The target was a winged helix DNA-binding protein from Streptomyces.

Target sequence: MPGGPTSPQLAVLALLAVEQPLDQQTIGERGGFDKSTCGYLIDRMDRAGLIHAAVDPANRRRKLVHLTPEGRSTLDETLPVTRQVEDTMTASLTQSERTELNRLLAKMLTLQGAGSAP

Starting minibinder sequence: MDDEYIRILKMIVLARFLDFLKENKDESEEVLIAKGKEKLINYLKNFPGPEDYEDYEENAEEVVRILLKAVKKQ

Predicted complex (target, then binder):
């Protein structure tokens, strides 16, 4: 219960580990946060050293967000906990249902960047 | 793309969708499937990838149907 990133913080860390930098708007869209919630979250995480947010020199109304080494370490340390949570969330499913769920989600999530041509 | 980070994104999708289902528990199953599918598709479209679907809508509906089974058995 104490320690570790909150679910919203974990979402931000994972998003950045897959693709960085991201601007604050994109993080909000991908994380499902409204604008004010996302801004508060980014500010808190930046102050905690988990991410680094800086104004985009090409567009001063935009903040670009990078994952810090500490943020990546925190994400990696959380991986075993996420597996346990996943097991709990799907505990009532049959093995066949879990296999199909995992296959479909992995397919839909791994199609990003796989576009038109190699 | 690192398999471990995709697994974390999968977990985040599952957790958020579970929250959605709990918040809408009074809706009929048919409504939950329709709303859940649209919510899932819209969420996943925020990630880079082709706009063209290879059964994307059908796959999203199947995910929602499976997740509803998990929620109802709790």
């Amino acid at each position: 219960m104490p320690g570790g990133p909150t679910s919203p913080q974990l979402a931000v860390l994972a998003l950045l580990a897959v693709e960085q930098p991201l601007d604050q708007q994109t993080i909000g869209e991908r994380g499902g946060f409204d604008k004010s919630t996302c801004g508060y979250l980014i500010d808190r995480m930046d102050r905690a050293g988990l991410i680094h947010a800086a104004v985009d020199p090409a567009n001063r109304r935009r903040k670009l967000v990078h994952l810090t080494p500490e943020g990546r370490s925190t994400l990696d340390e959380t991986l075993p906990v996420t597996r346990q949570v996943e097991d709990t969330m799907t505990a009532s499913l049959t093995q066949s249902e879990r296999t199909e769920l995992n296959r479909l989600l992995a397919k839909m999530l791994t199609l990003q960047g796989a576009g038109s041509a190699p | 793309m690192d398999d471990e980070y995709i697994r974390i994104l999968k977990m985040i999708v599952l957790a958020r969708f579970l929250d959605f289902l709990k918040e809408n528990k009074d809706e009929s199953e048919e409504v939950l499937i329709a709303k859940g599918k649209e919510k899932l598709i819209n969420y996943l479209k925020n990630f880079p990838g082709p706009e063209d679907y290879e059964d994307y809508e059908e796959n999203a509906e199947e995910v929602v149907r499976i997740l509803l089974k998990a929620v109802k058995k709790q």

All structures and binding effects described here were computed, and none was measured.

The first variant carried M1S and M11T and ranked about level with the starting design, which remained the current lead. Binder Met1 had rested against target Val18, whereas serine found no lasting partner. In the binder's first helix, Met11 had reached target Thr82, Val85 and Glu86, and the shorter threonine kept only Thr82. New salt bridges, from binder Arg7 to target Glu86 and binder Lys73 to target Glu97, may have offset the lost packing.

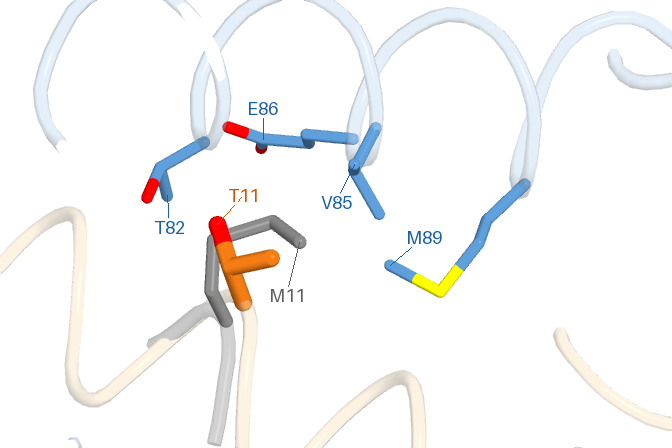
M11T near target Thr82, Val85, Glu86 and Met89, with the old side chain in gray, the new one in orange and target residues in blue. Throughout, dashed lines are the polar contacts of just the one model drawn; the description keeps to bonds found in a majority of the models.

Y43Q and K69Y together left predicted affinity essentially unchanged and were not kept. In the binder's second helix, glutamine reproduced the tyrosine's packing against target Arg30 and its hydrogen bond to that residue's backbone. In the third helix, Tyr69 gave up the lysine's salt bridge to target Glu97, while elsewhere binder Arg16 gained a hydrogen bond to the backbone of target Gly32.

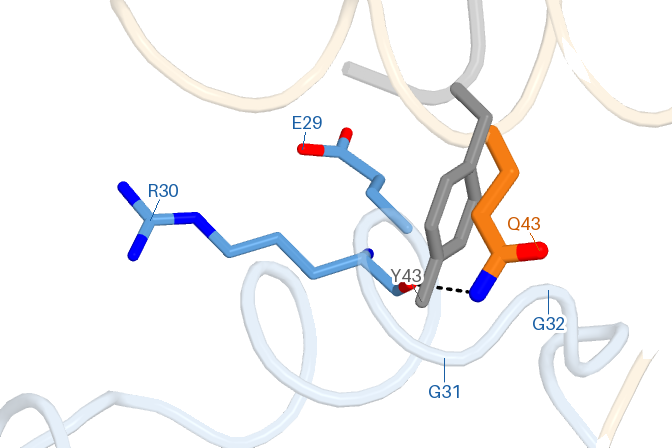
Y43Q beside target Glu29, Arg30, Gly31 and Gly32.

With Y5H, I8V and F47N, predicted binding was weaker than for the current lead. Binder His5 kept the tyrosine's hydrogen bond to target Arg72 but lost Asp76 and Leu75. The binder's loop residue Phe47 had lain against target Leu15 and Arg30, which the small, polar asparagine only grazed. Since binder Val8 retained the isoleucine's partners, the other two changes were the likelier causes.

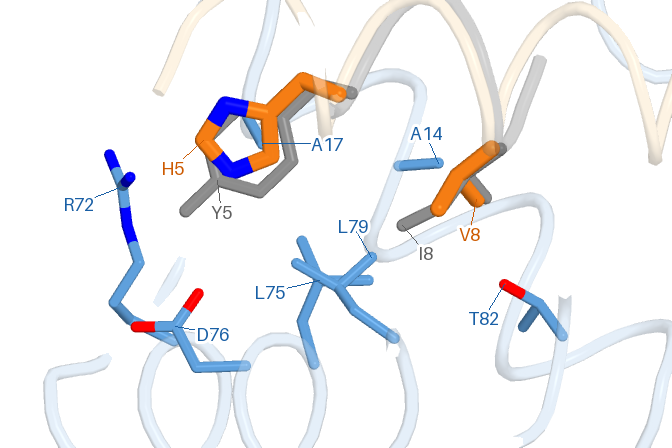
Y5H and I8V among target Ala14, Arg72, Leu75, Asp76 and Leu79.

M11T on its own made no appreciable difference to the ranking, so the starting design stayed in place. Of the methionine's target partners, threonine this time retained only Val85, and binder Arg7 again formed a salt bridge with target Glu86. A long side chain at position 11 appeared dispensable.

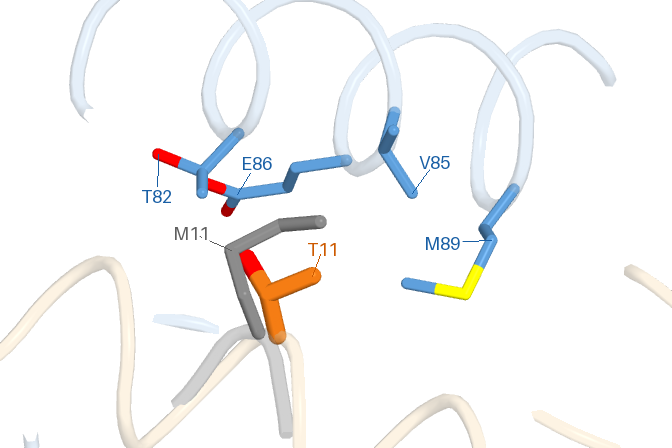
M11T facing target Thr82, Val85, Glu86 and Met89.

A variant combining R16H, P50E and N59L ranked lower. Binder position 16 only brushed the target before and after, and loop position 50 made no persistent contact. In the third helix, Leu59 lay against target Lys107 and Met108 instead of Leu104 and Met108. Binder Val63 and Ile66 also lost target Leu101 and Glu100, respectively, suggesting that this helix sat less well.

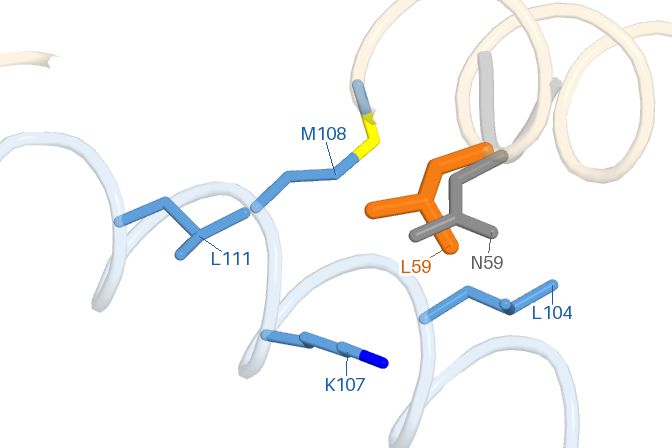
N59L near target Leu104, Lys107 and Met108, with the old binder superimposed on the new pose.

Predicted affinity held roughly steady with L9S and N46A, and neither was adopted. Binder Leu9 had covered a hydrophobic patch of target Ala14, Leu15 and Val18, whereas serine touched Leu109. Binder Ala46 stayed against target Glu29 and Arg30 but lacked the earlier backbone hydrogen bond. New contacts, including a hydrogen bond from binder Asp19 to target Ser7, may have compensated.

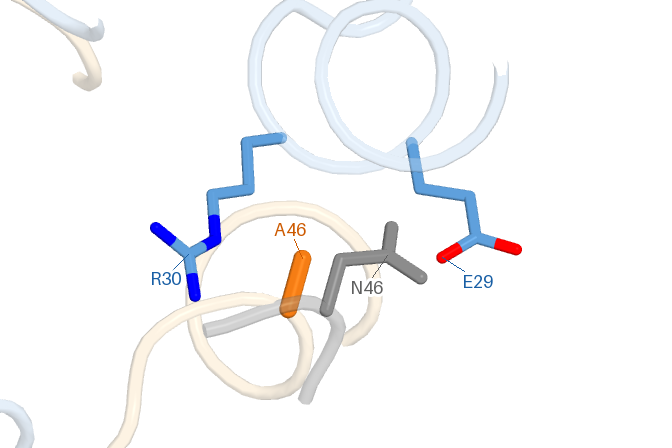
N46A next to target Glu29 and Arg30.

The changes I8V, N59T and A70I were predicted to stabilize the complex, and this variant became the current lead. Binder Val8 kept target Leu10 and Ala14 and traded Leu79 for Thr82, while binder Thr59 preserved the asparagine's partners. In the third helix, Ile70 lost the alanine's backbone hydrogen bond to target Ser92 but spread a larger nonpolar surface over Thr90 and Leu93. Salt bridges also formed from binder Glu4 and Arg7 to target Arg83 and Glu86, respectively. The gain could not be assigned to any one change.

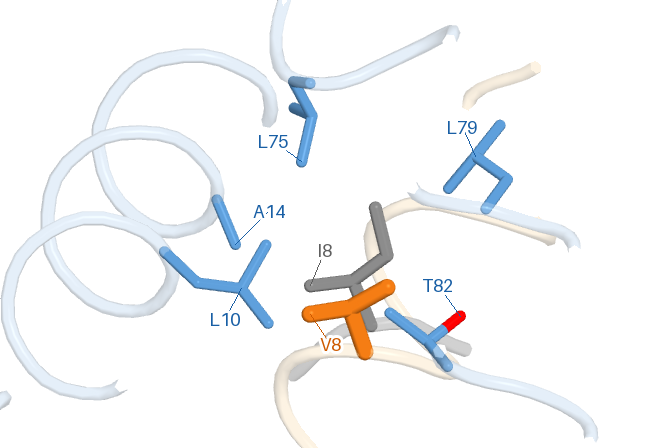
I8V among target Leu10, Ala14, Leu79 and Thr82.

The single change L14I gave stronger predicted binding and was carried forward. In the current lead, binder Leu14 had contacted target Leu101 and Leu105. Isoleucine held both and added Met89. The two side chains are equal in size, so branching closer to the backbone probably gave a better fit between the first helix and this hydrophobic cluster.

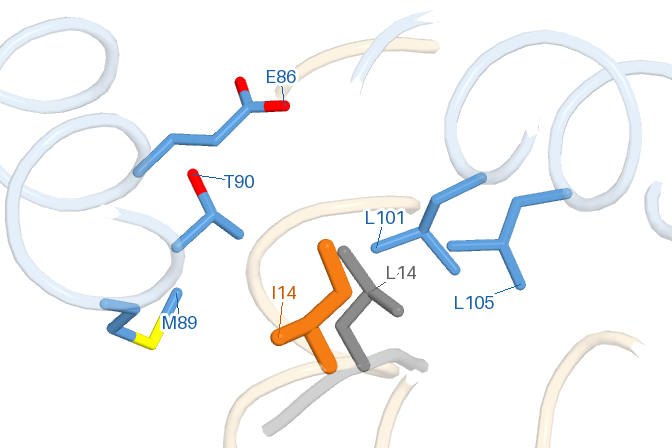
L14I with target Met89, Leu101 and Leu105.

Y5H alone lowered predicted affinity and was discarded. Histidine still lay against target Ala17 and Leu75 and hydrogen-bonded to Asp76, but the bond to Arg72 disappeared, as did the salt bridge from binder Glu4 to target Arg83. A tyrosine hydroxyl can donate and accept hydrogen bonds at once, and the shorter histidine seemed unable to serve both partners.

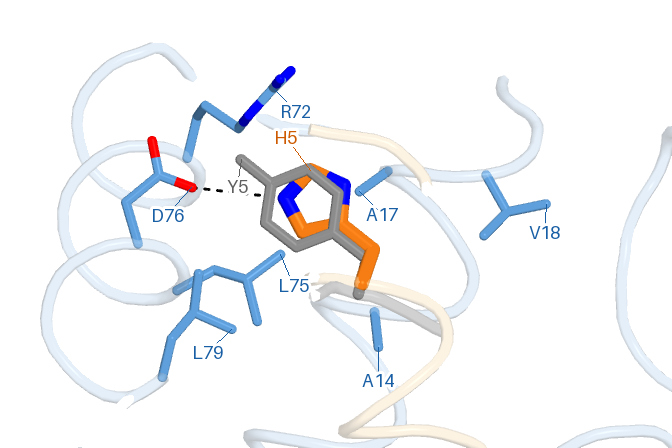
Y5H beside target Ala17, Arg72, Leu75 and Asp76.

The loop changes F47D and P50K were predicted to destabilize the complex. Binder Phe47 had nestled among target Leu15, Arg30, Leu109 and Leu111, but neither Asp47 nor Lys50 settled against the target. Nearby, binder Tyr43 lost its hold on target Arg30. Burying a carboxylate among leucines is costly, and the result agreed with the earlier asparagine variant in suggesting that position 47 needed a hydrophobic group.

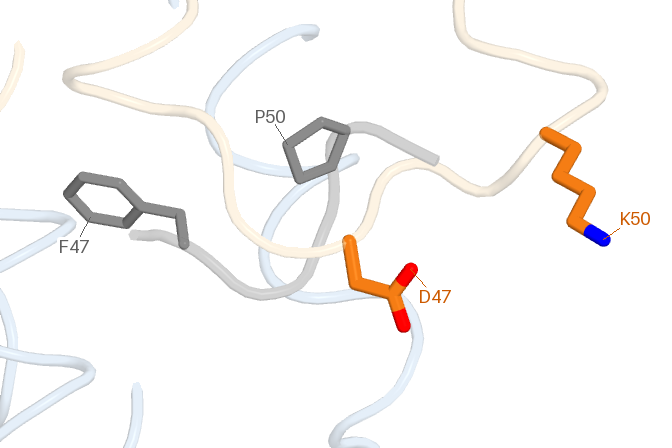
F47D and P50K, with the old binder superimposed on the new pose and no target residue near enough to be drawn.

Introducing R7K, L9N and T59M produced a variant that ranked below the current lead. Binder Arg7 had paired with target Glu86, despite lying close to the like-charged Arg83, and lysine did not maintain that bridge. Binder Asn9 left the target's Ala14, Leu15 and Val18 patch for Leu109, while binder Met59 added contact with target Lys107. Salt bridges from binder Glu4 and Asp55 also vanished. As serine had been tolerated at position 9, the lost charge pairs offered a plausible explanation.

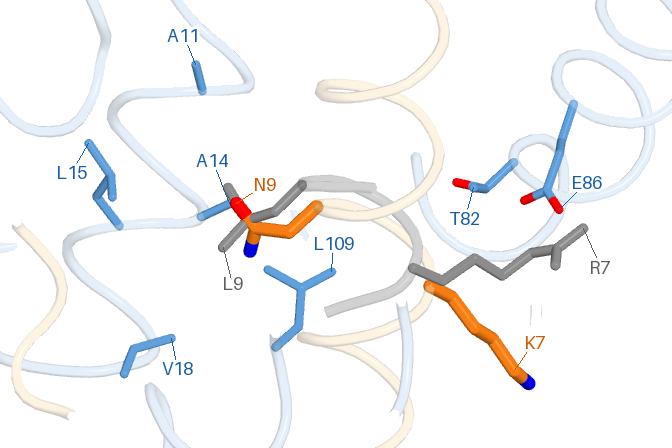
R7K and L9N with target Ala14, Leu15, Val18, Glu86 and Leu109.

Predicted binding was far weaker with R7Q and L18F. Binder Gln7 hydrogen-bonded to target Arg83 but, being neutral, could not form the salt bridge to Glu86. Further along the first helix, Phe18 pressed on target Met89, which leucine had only skimmed. Binder Ala15 lost Met89 and binder Ile14 lost target Leu101, so the ring may have displaced its neighbours, although the two changes were not separated.

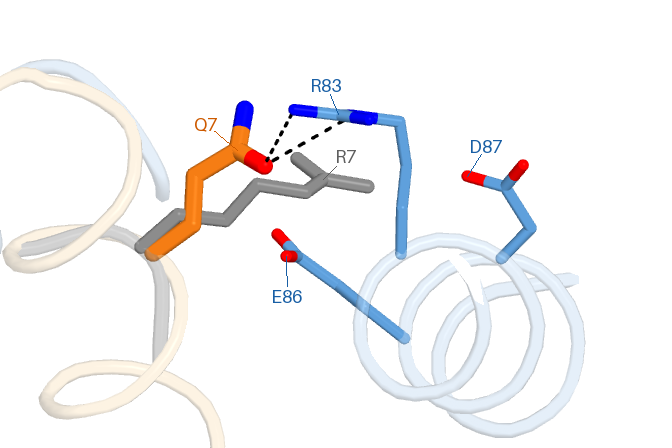
R7Q near target Arg83, Glu86 and Asp87.

Pairing K10S with M11T raised predicted affinity, and both changes entered the current lead. Binder Ser10 touched target Leu105 as lysine had, while binder Thr11 kept target Thr82 and Glu86 but gave up Val85 and Met89. These contacts did not explain the improvement. M11T had been neutral in an earlier background, which hinted at a role for K10S without establishing one.

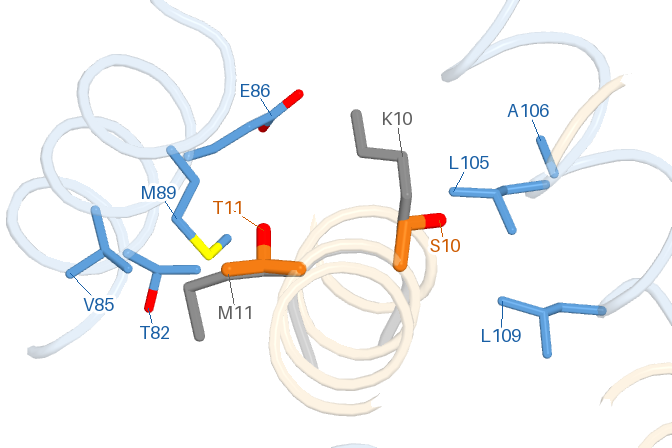
K10S and M11T facing target Thr82, Val85, Glu86, Met89 and Leu105.

The variant bearing L9M and N46G ranked much lower. Binder Met9 contacted target Leu109 instead of Ala14 and Leu15, and the salt bridge from binder Arg7 to target Glu86 broke. Binder Asn46 had hydrogen-bonded to target Glu29 and Arg30, whereas glycine maintained no contact. Alanine had been tolerated there, so the flexibility of glycine may have loosened the end of the second helix, though Met9 could also have contributed.

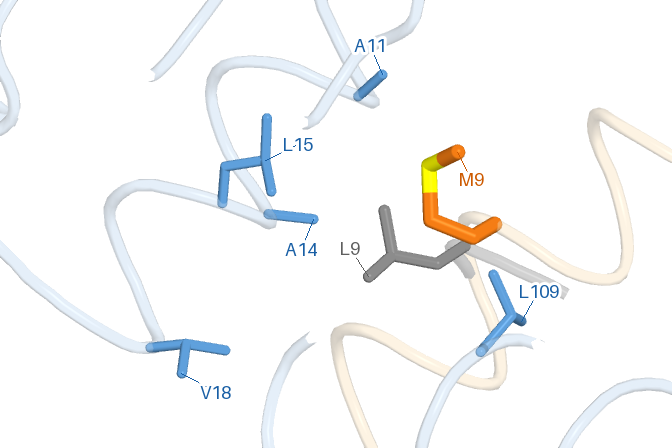
L9M among target Ala14, Leu15, Val18 and Leu109.

Together, Y5H, Y43R and K73R weakened predicted binding. Binder His5 again lacked the hydrogen bond to target Arg72. Binder Arg43 still bonded to the backbone of target Arg30 but no longer packed against that residue, perhaps because their charges repelled. Binder Arg73 added a salt bridge to target Glu97. Given its effect alone, Y5H may have accounted for much of the decline.

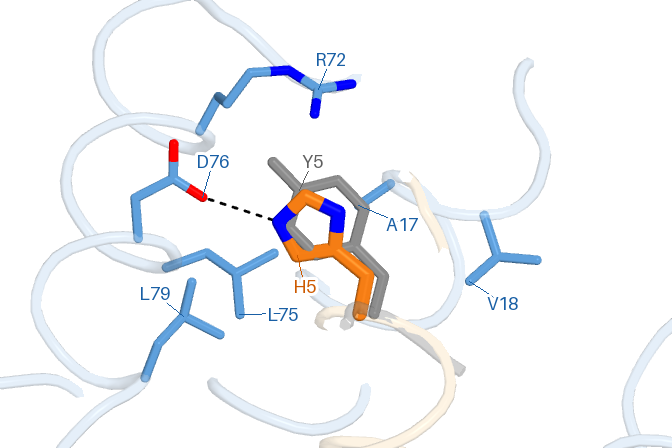
Y5H with target Ala17, Arg72, Leu75 and Asp76.

V8F, L18Y and L44S were predicted to destabilize the complex severely. Binder Phe8 kept the valine's partners and added target Leu79, but binder Tyr18 lost target Met89, and binder Ser44 scarcely reached target Met108. Placing hydroxyl groups where leucines had met these methionines probably sacrificed useful hydrophobic packing. Crowding by the ring at position 8 could not be excluded.

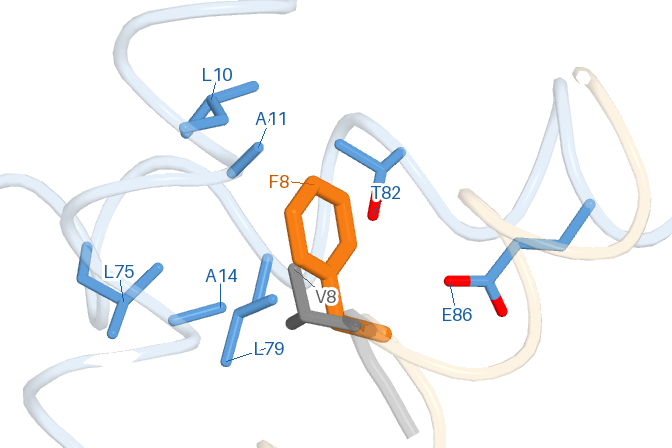
V8F surrounded by target Leu10, Ala14, Leu79 and Thr82.

A variant with G49N, D52E and K73R ranked on a par with the current lead and did not replace it. Binder loop positions 49 and 52 had no stable target partner before or after. Binder Arg73 preserved the lysine's contacts with target Ser92 and again bridged to Glu97. Such a pair may contribute little when water competes for both charges.

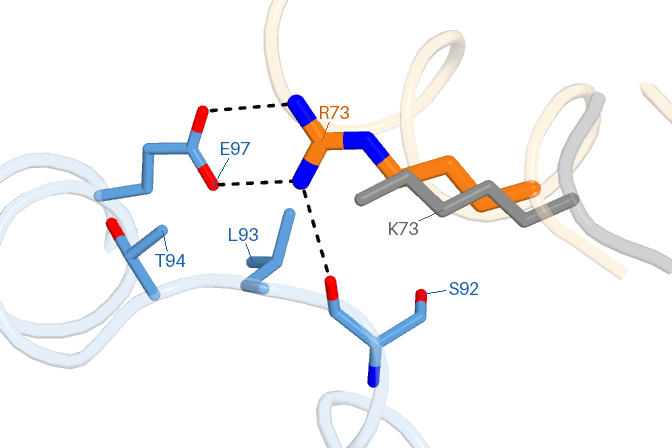
K73R beside target Ser92, Leu93, Thr94 and Glu97.

Predicted affinity was higher with M1S, L44V and K73R, making this variant the current lead. Binder position 1 remained without a regular partner, binder Val44 met target Met108 as leucine had, and binder Arg73 formed its bridge to target Glu97. Binder Tyr5 also gained packing against target Leu79. K73R had brought no evident benefit in the preceding combination, so the contacts left the source of this gain unclear.

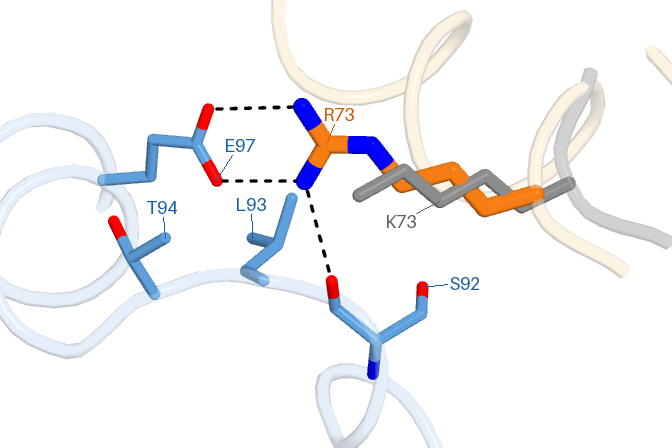
K73R near target Ser92 and Glu97.

With Y5W, A15M and N46Y, predicted binding became much weaker, and the changes were dropped. Binder Trp5 retained the tyrosine's nonpolar contacts but hydrogen-bonded to neither target Arg72 nor Asp76. Binder Met15 contacted target Met89 as alanine had, and binder Tyr46 lost the asparagine's bond to the backbone of target Glu29. The larger side chains apparently could not make up for the missing hydrogen bonds, although their individual effects were unresolved.

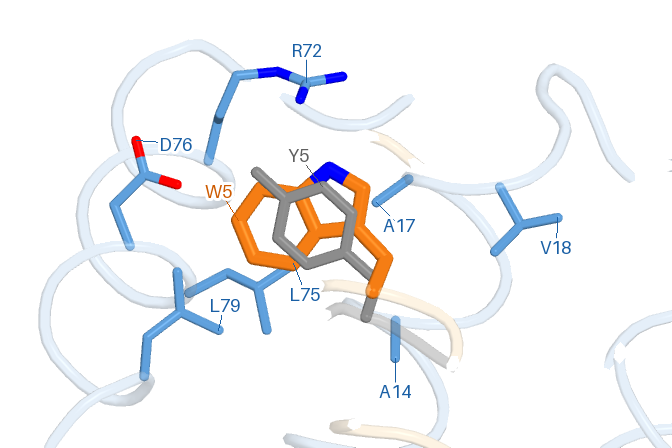
Y5W among target Ala17, Arg72, Leu75, Asp76 and Leu79.

The best design overall carried M1S, I8V, K10S, M11T, L14I, L44V, N59T, A70I and K73R. It ranked far higher than the starting design, and its interface was predicted with confidence.

Final sequence: SDDEYIRVLSTIVIARFLDFLKENKDESEEVLIAKGKEKLINYVKNFPGPEDYEDYEETAEEVVRILLKIVKRQ

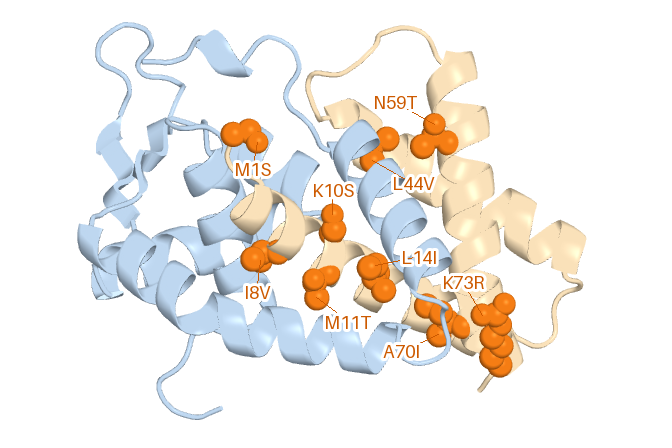
The final complex, with the target in pale blue, the binder in pale orange and side chains that differ from the start as orange spheres.

The predictions favored a binder whose first helix laid compact hydrophobic side chains on the target: Val8 against target Leu10, Ala14 and Thr82, Leu9 against target Ala14 and Leu15, and Ile14 against target Met89, Leu101 and Leu105. The clearest evidence, from single changes, supported isoleucine over leucine at binder position 14 and tyrosine over histidine at position 5, where only tyrosine bonded to both target Arg72 and Asp76. Arginine at binder position 7 supplied a salt bridge to target Glu86, and small hydroxyl-bearing residues suited positions 10 and 11.

Elsewhere, the favored design placed binder Phe47 among target Leu15, Leu109 and Leu111, with binder Tyr43 and Asn46 hydrogen-bonding around target Glu29 and Arg30. Binder Val44 and Thr59 covered target Met108. The third helix set Val63, Ile66, Leu67 and Ile70 along the target's leucine-rich surface, with binder Lys69 and Arg73 facing target Glu97.

The predictions argued against polar replacements at binder position 47, aromatic rings at 18, glycine at 46, and replacing Tyr5 or Arg7. Apart from Y5H, these warnings rested on combined changes and were correspondingly less certain. In general, side chains that fitted closely and preserved existing polar contacts were favored over added bulk.